Side-chain edits to a helical minibinder against a bacterial AtpZ/AtpI family protein

The site on this bacterial AtpZ/AtpI family protein is long, mostly helical and largely hydrophobic, with polar groups toward its ends. A binder must cover aliphatic and aromatic side chains without stranding its own polar atoms against them. The starting design has 93 residues and meets the target with two helices. All structures and effects on binding described here come from computational prediction, not from laboratory measurement.

Target sequence: MVATHLVGGIIAGTLVGYLFDQLFKTQPWGLIGGFFLGVIAGFKNAYAEMKKALEKQDGDTNPRP

Starting binder sequence: QSLIHKKLTIKTLKIIIPLQRKIGKMQIDMVAGFKKKLLRKRLRRAEKRGGEEVEEIRRELEEVEREVEEGEAEVEAAVSITKRIVKILEAQQ

Modelled complex:
């Protein structure tokens, strides 16, 4: 479920940032920060998935013991 | 706590909604495009070699397209959740 990891980061970051704002009364700074961190996590997950796909292709064409 | 904080939060969420859609789509397209590129190279080689692997590679391409559709639905679900939060906050004004 590649899509869940990518999109889940954005929504989770936004929600956590919203909660942070309510707890520390920093509105809207936590929301902005949470969204941004979620985007970074999403791109990190996208990179990991592309690397995994590349490694899977290499394994198929050059089987190793 | 204050009405100003609610107005700022609503404004920020309205800016975030189109960004969620754009960035979510961008992330999905990046991964799918890369996977399709790799699979299309293998498909061309398999067709030259007599086509024994062609059905497996076509099935994998269909799976990538299914993953894109799933991801787009999840992007819209996330946008819908954010829109719902905005509507709740606007009703409290």
């Amino acid at each position: 479920m590649v899509a869940t990891h990518l999109v889940g980061g954005i929504i989770a970051g936004t929600l956590v940032g919203y909660l942070f704002d309510q707890l520390f009364k920093t509105q809207p700074w936590g929301l902005i920060g949470g969204f941004f961190l979620g985007v970074i996590a999403g791109f990190k997950n996208a990179y990991a998935e592309m690397k995994k796909a590349l490694e899977k292709q290499d394994g198929d064409t050059n089987p190793r013991p | 706590q204050s009405l100003i904080h609610k107005k700022l939060t609503i404004k920020t969420l309205k800016i975030i909604i189109p960004l969620q859609r754009k960035i979510g789509k961008m992330q999905i397209d990046m991964v799918a495009g890369f996977k399709k590129k790799l699979l299309r190279k293998r498909l061309r080689r398999a067709e030259k070699r007599g086509g024994e692997e062609v059905e497996e590679i076509r099935r994998e391409l269909e799976e990538v397209e299914r993953e894109v559709e799933e991801g787009e639905a999840e992007v819209e679900a996330a946008v819908s959740i954010t829109k719902r939060i905005v509507k709740i906050l606007e009703a409290q004004q």

Each trial edits the baseline, the best design so far, and is compared with it. Edited residues always belong to the binder.

Trial 1 changes Leu89 to Phe in the second helix, where the leucine only grazes target Tyr18. The design underperforms in silico. The ring does pack against Tyr18, but contacts with target Leu6, Ile10 and Ala53 disappear, suggesting that a gain at the edge disturbs the fit elsewhere.

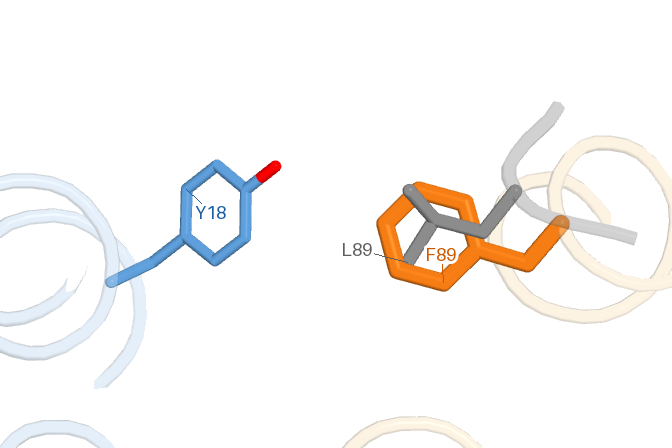
Leu89 to Phe beside target Tyr18, with the old side chain in gray, the new one in orange and target residues in blue. These views use one predicted model apiece and draw its polar contacts as dashes; the text goes by what most predictions agree on, which may be fewer bonds.

Trial 2 makes the edit Phe34 to Ile, replacing a first-helix ring that rests on target Met50 and Leu54. Predicted binding is worse. Isoleucine keeps Met50 but loses Leu54, probably because it covers less surface than the ring.

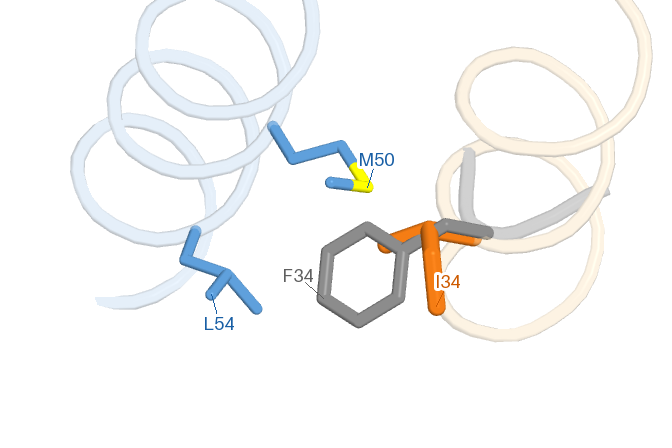
Phe34 to Ile with target Met50 and Leu54.

Trial 3 combines Glu74 to Leu and Ala78 to Pro in the second helix. The glutamate hydrogen-bonds to target Thr4 and packs on Thr4 and Val7, while the alanine touches target Ile11. The pair underperforms in silico. Leu74 touches only target Ala3, and Pro78 meets Val7 and Ile11. Either the lost hydrogen bonds or the strain of proline within a helix could be responsible.

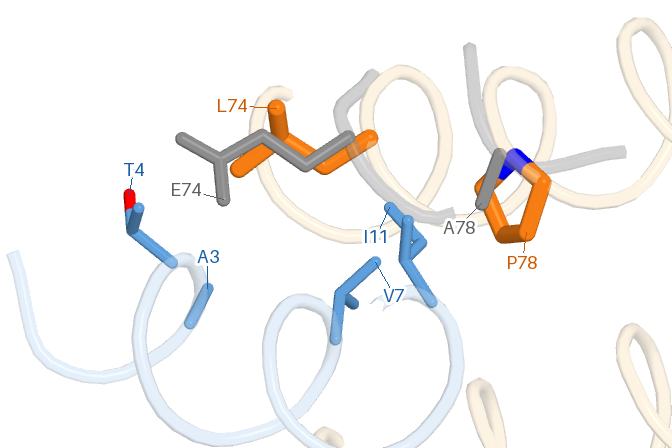
Glu74 to Leu and Ala78 to Pro with target Ala3, Thr4, Val7 and Ile11.

In trial 4, Leu8 to Phe accompanies Gln20 to Arg. These first-helix residues contact target Pro28 and Ile10, respectively. The design is predicted to bind far worse, and no reliable complex emerges. A charge beside hydrophobic Ile10 or extra bulk at Pro28 could be the cause, but the edits cannot be separated.

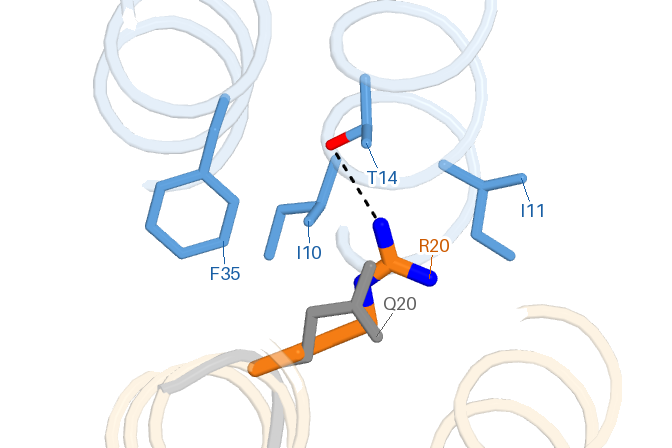
Gln20 to Arg with target Ile10, Ile11, Thr14 and Phe35.

Trial 5 pairs Val31 to Ile with Arg42 to Met, both in the first helix. The valine sits on target Ala46, and the arginine lies against target Gln57 and forms a salt bridge with Asp60. This variant underperforms in silico and its placement is uncertain. Methionine cannot form that salt bridge, although the edit at position 31 may also contribute.

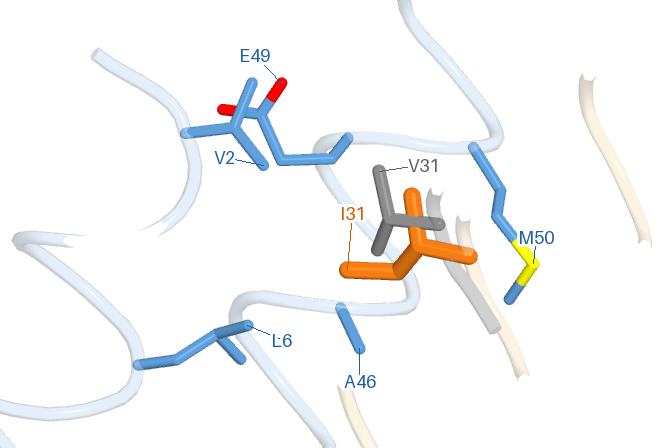
Val31 to Ile among target Leu6, Ala46, Glu49 and Met50.

Trial 6 introduces Ile23 to Met and Ala78 to Arg. The isoleucine, midway along the first helix, nestles among target Ile10, Phe35, Val39 and Phe43, and the alanine faces target Ile11. The result is worse predicted binding, without a dependable arrangement of the chains. A more flexible residue in the hydrophobic cluster and a long cation near Ile11 are both plausible liabilities.

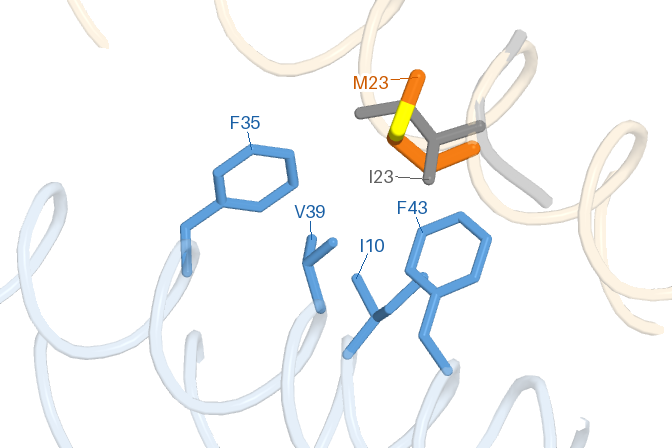
Ile23 to Met with target Ile10, Phe35, Val39 and Phe43.

Trial 7 joins Gln20 to His, at the contact with target Ile10, and Arg58 to Glu, at a second-helix position with no persistent target contact. Predicted binding is essentially unchanged, and the baseline is kept. His20 touches target Ile10 and Ile11, while Glu58 also makes no lasting contact. Both substitutions appear tolerated, unless their effects cancel.

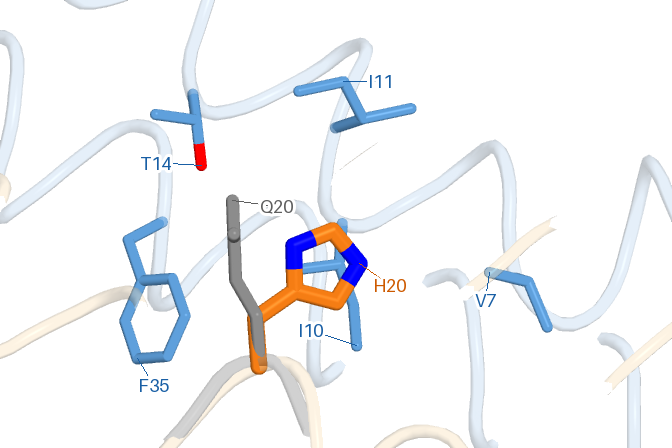
Gln20 to His with target Val7, Ile10, Ile11, Thr14 and Phe35.

Trial 8 applies Val31 to Ile alone, at the contact with target Ala46. It underperforms the baseline in silico. Isoleucine keeps Ala46 and reaches target Glu49, so the extra methyl group may crowd a close fit or sit poorly beside the carboxylate. This edit could therefore explain part of the loss in trial 5.

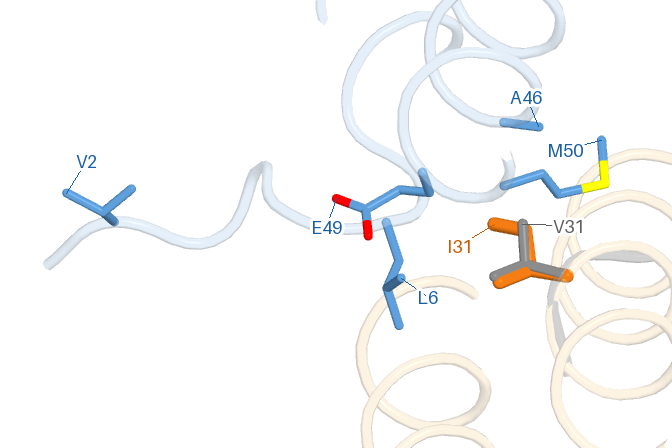
Val31 to Ile near target Ala46, Glu49 and Met50.

Trial 9 changes Thr9 to Leu, early in the first helix and against target Tyr18. The design is predicted to bind worse. Leucine adds target Gln27 and Leu31, while binder Gln27 loses touch with target Leu6. The local contacts do not explain the decline.

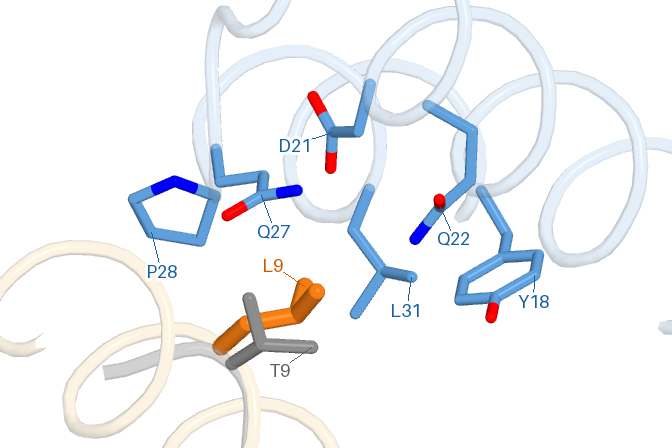
Thr9 to Leu with target Tyr18, Gln27, Pro28 and Leu31.

Trial 10 combines Gln27 to Phe and Glu74 to Ile. The glutamine, in the first helix, hydrogen-bonds to the backbone of target Val39 and packs on Leu6, Gly42 and Phe43. The glutamate engages target Thr4 and Val7. The variant underperforms by a wide margin in silico, with no credible binding mode. Neither new side chain can hydrogen-bond, a likely cost that cannot be assigned to one position.

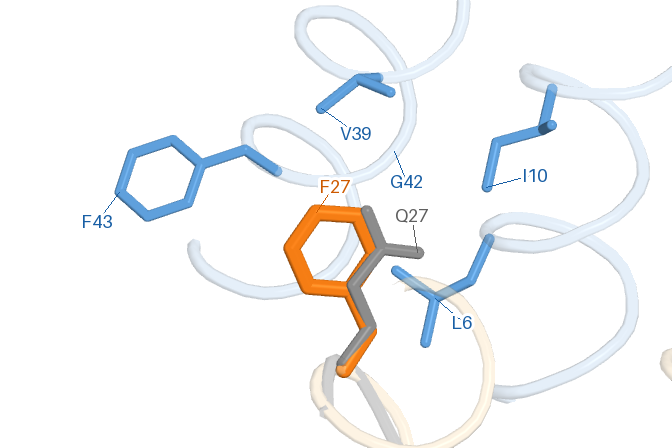
Gln27 to Phe with target Leu6, Val39, Gly42 and Phe43.

Trial 11 returns to the ring over target Met50 and Leu54 with Phe34 to Leu. Predicted binding is worse. Leucine retains both partners, so merely reaching them is not enough. Together with trial 2, this suggests that the broad aromatic face fits better than a smaller aliphatic group.

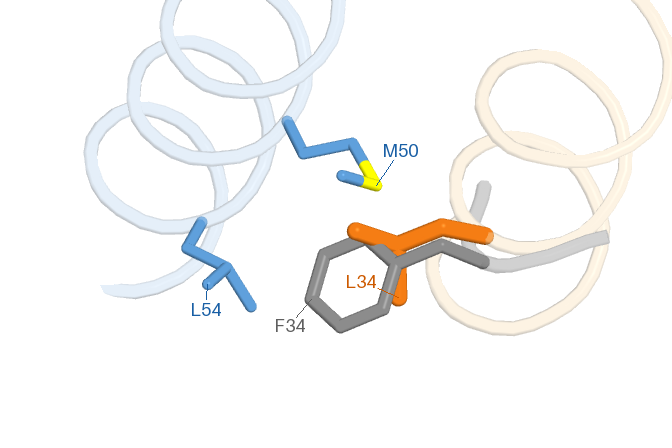
Phe34 to Leu with target Met50 and Leu54.

Trial 12 pairs Ile28 to Tyr in the first helix with Val75 to Ile in the second. The isoleucine only brushes target Leu6 and Val7, and the valine packs on Val7. The design outperforms the baseline in silico, and both edits are carried forward. Tyr28 packs on Leu6 and Val7 and hydrogen-bonds to the backbone of target Thr4 and Leu6. Ile75 keeps Val7, and binder Glu74 gains a hydrogen bond to target His5. Tyrosine seems suited to this loop, which offers both nonpolar surface and backbone partners, but its share of the gain is not isolated.

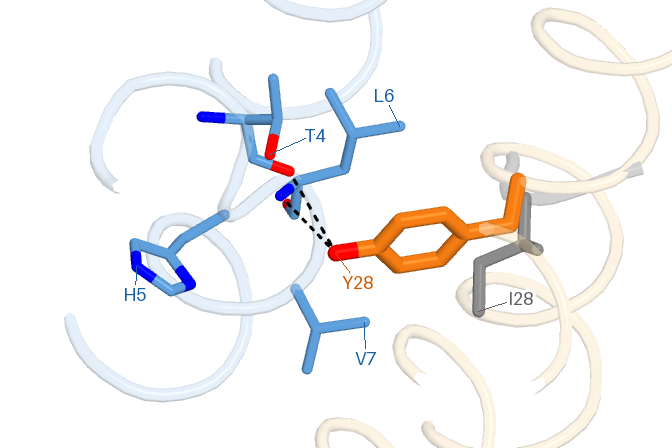
Ile28 to Tyr with target Thr4, His5, Leu6 and Val7.

Trial 13 makes the edit Leu19 to Asp, where the first helix rests on target Phe35. The design is predicted to bind much worse. Aspartate still touches the ring, but presumably pays to shed water from its carboxylate with no compensating partner.

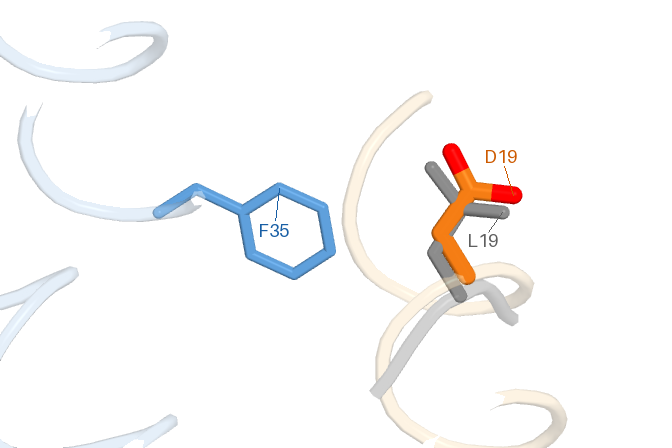
Leu19 to Asp against target Phe35.

Trial 14 changes Ala78 to Asp, next to target Ile11. This variant outperforms the baseline in silico and replaces it. Asp78 keeps the Ile11 contact and hydrogen-bonds to target His5. Unlike position 19, this site offers the carboxylate a polar partner, which probably accounts for the difference.

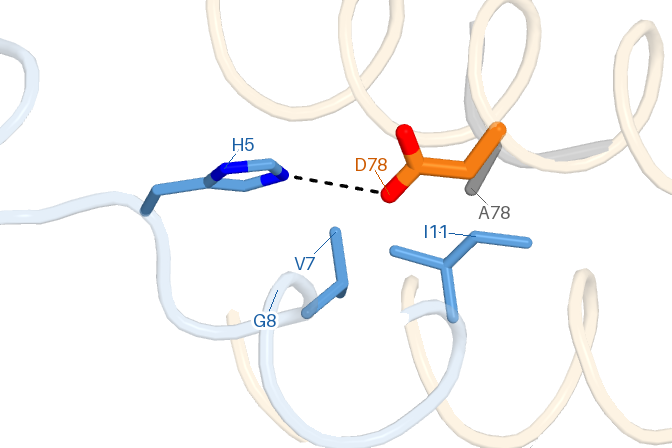
Ala78 to Asp with target His5, Val7, Gly8 and Ile11.

Trial 15 introduces Gln20 to Phe and Gln27 to Val. In this baseline, Gln20 only skims target Ile10, Ile11 and Phe35, whereas Gln27 bonds to the target Val39 backbone and packs on Gly42 and Phe43. Predicted binding is far worse, and the chains find no convincing fit. As in trial 10, the backbone hydrogen bond becomes impossible, which points to Gln27, although both trials include a second edit.

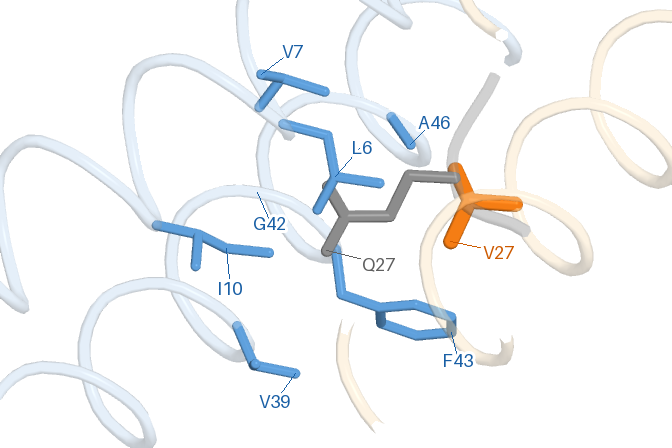
Gln27 to Val with target Leu6, Val39, Gly42 and Phe43.

Trial 16 combines Arg42 to Gln and Ile85 to Val. The arginine now lies against target Gln57 and Thr61, and the second-helix isoleucine against target Tyr18. The design performs about the same in silico, so neither edit is kept. Gln42 retains Gln57 and Val85 retains Tyr18, suggesting that these peripheral positions accept shorter side chains.

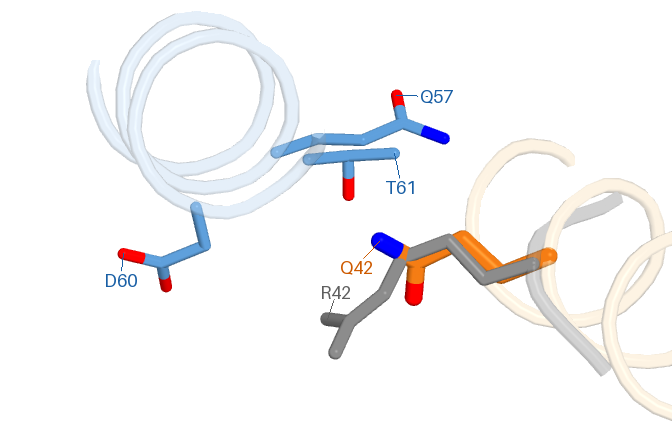
Arg42 to Gln with target Gln57, Asp60 and Thr61.

Trial 17 pairs Leu38 to Val with Asp78 to Ala. The first-helix leucine packs on target Ala53, Leu54 and Gln57, with a hydrogen bond from its backbone to Gln57. The aspartate contacts target His5 and Ile11. The pair underperforms severely in silico. Val38 keeps only its packing on Gln57, and Ala78 loses the bond to His5. Undoing trial 14 should explain some of the drop, and the shorter reach of valine probably adds to it.

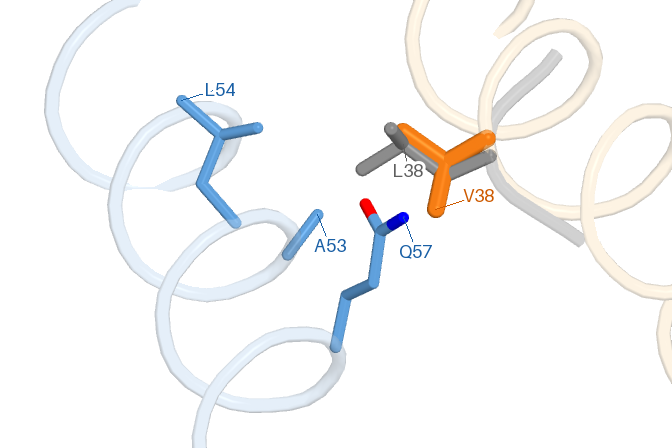
Leu38 to Val with target Ala53, Leu54 and Gln57.

Trial 18 makes the edits His5 to Pro and Glu67 to Trp. The histidine, near the start of the first helix, touches target Gln27, while the second-helix glutamate has no lasting target contact. The design is predicted to bind better, and both edits are kept. Pro5 still meets Gln27, and Trp67 packs on target Leu6. Covering that leucine with an indole is a plausible source of the gain, but proline, often tolerated near the start of a helix, may contribute too.

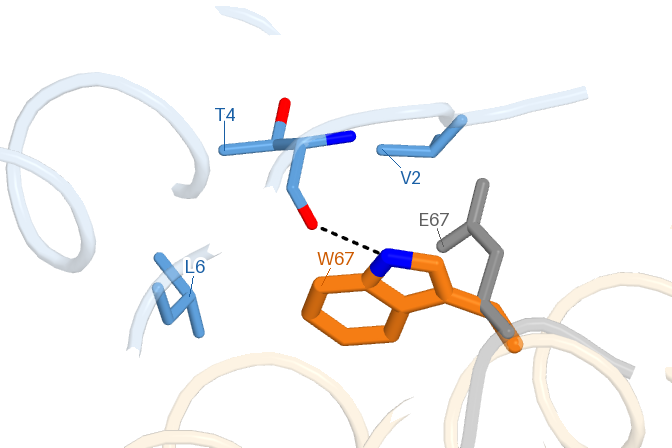
Glu67 to Trp with target Val2, Thr4 and Leu6.

The design from trial 18 is the best overall. It carries His5 to Pro, Ile28 to Tyr, Glu67 to Trp, Val75 to Ile and Ala78 to Asp, and far outperforms the starting design in silico, with a confidently modelled interface. Asp78 packs on target Ile11 in this model, but its bond to target His5 is not seen, so that explanation remains tentative.

Final binder sequence: QSLIPKKLTIKTLKIIIPLQRKIGKMQYDMVAGFKKKLLRKRLRRAEKRGGEEVEEIRRELEEVERWVEEGEAEIEADVSITKRIVKILEAQQ

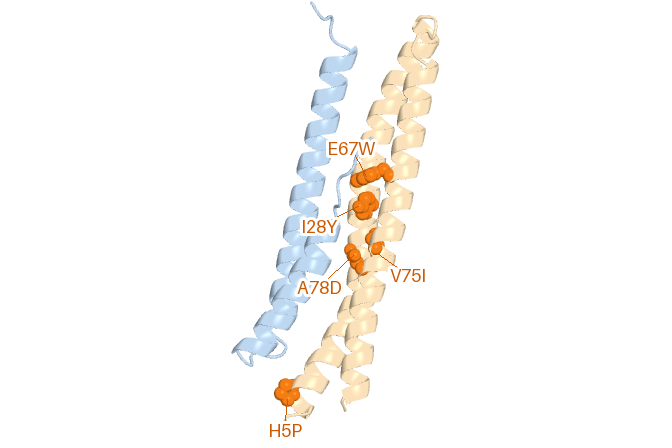
The final complex, with the target in pale blue, the binder in pale orange and side chains that differ from the start as orange spheres.

The predictions favor a hydrophobic first-helix face, with binder Ile16, Leu19, Ile23, Met26 and Met30 covering the stretch from target Leu31 and Phe35 to Phe43 and Met50. Beyond it, they prefer an aromatic ring at binder position 34, a compact valine at 31 and, less certainly, the reach of leucine at 38. Around target Thr4 to Val7, they favor designs with aromatic residues at binder positions 28 and 67, isoleucine at 75 and aspartate at 78. Binder Gln27 and Glu74 appear worth keeping for their hydrogen bonds to the target Val39 backbone and His5, though neither was edited alone. The predictions disfavor a carboxylate against target Phe35, nonpolar replacements for those hydrogen-bonding residues, and extra bulk at binder positions 9, 31 and 89, even where it adds contacts.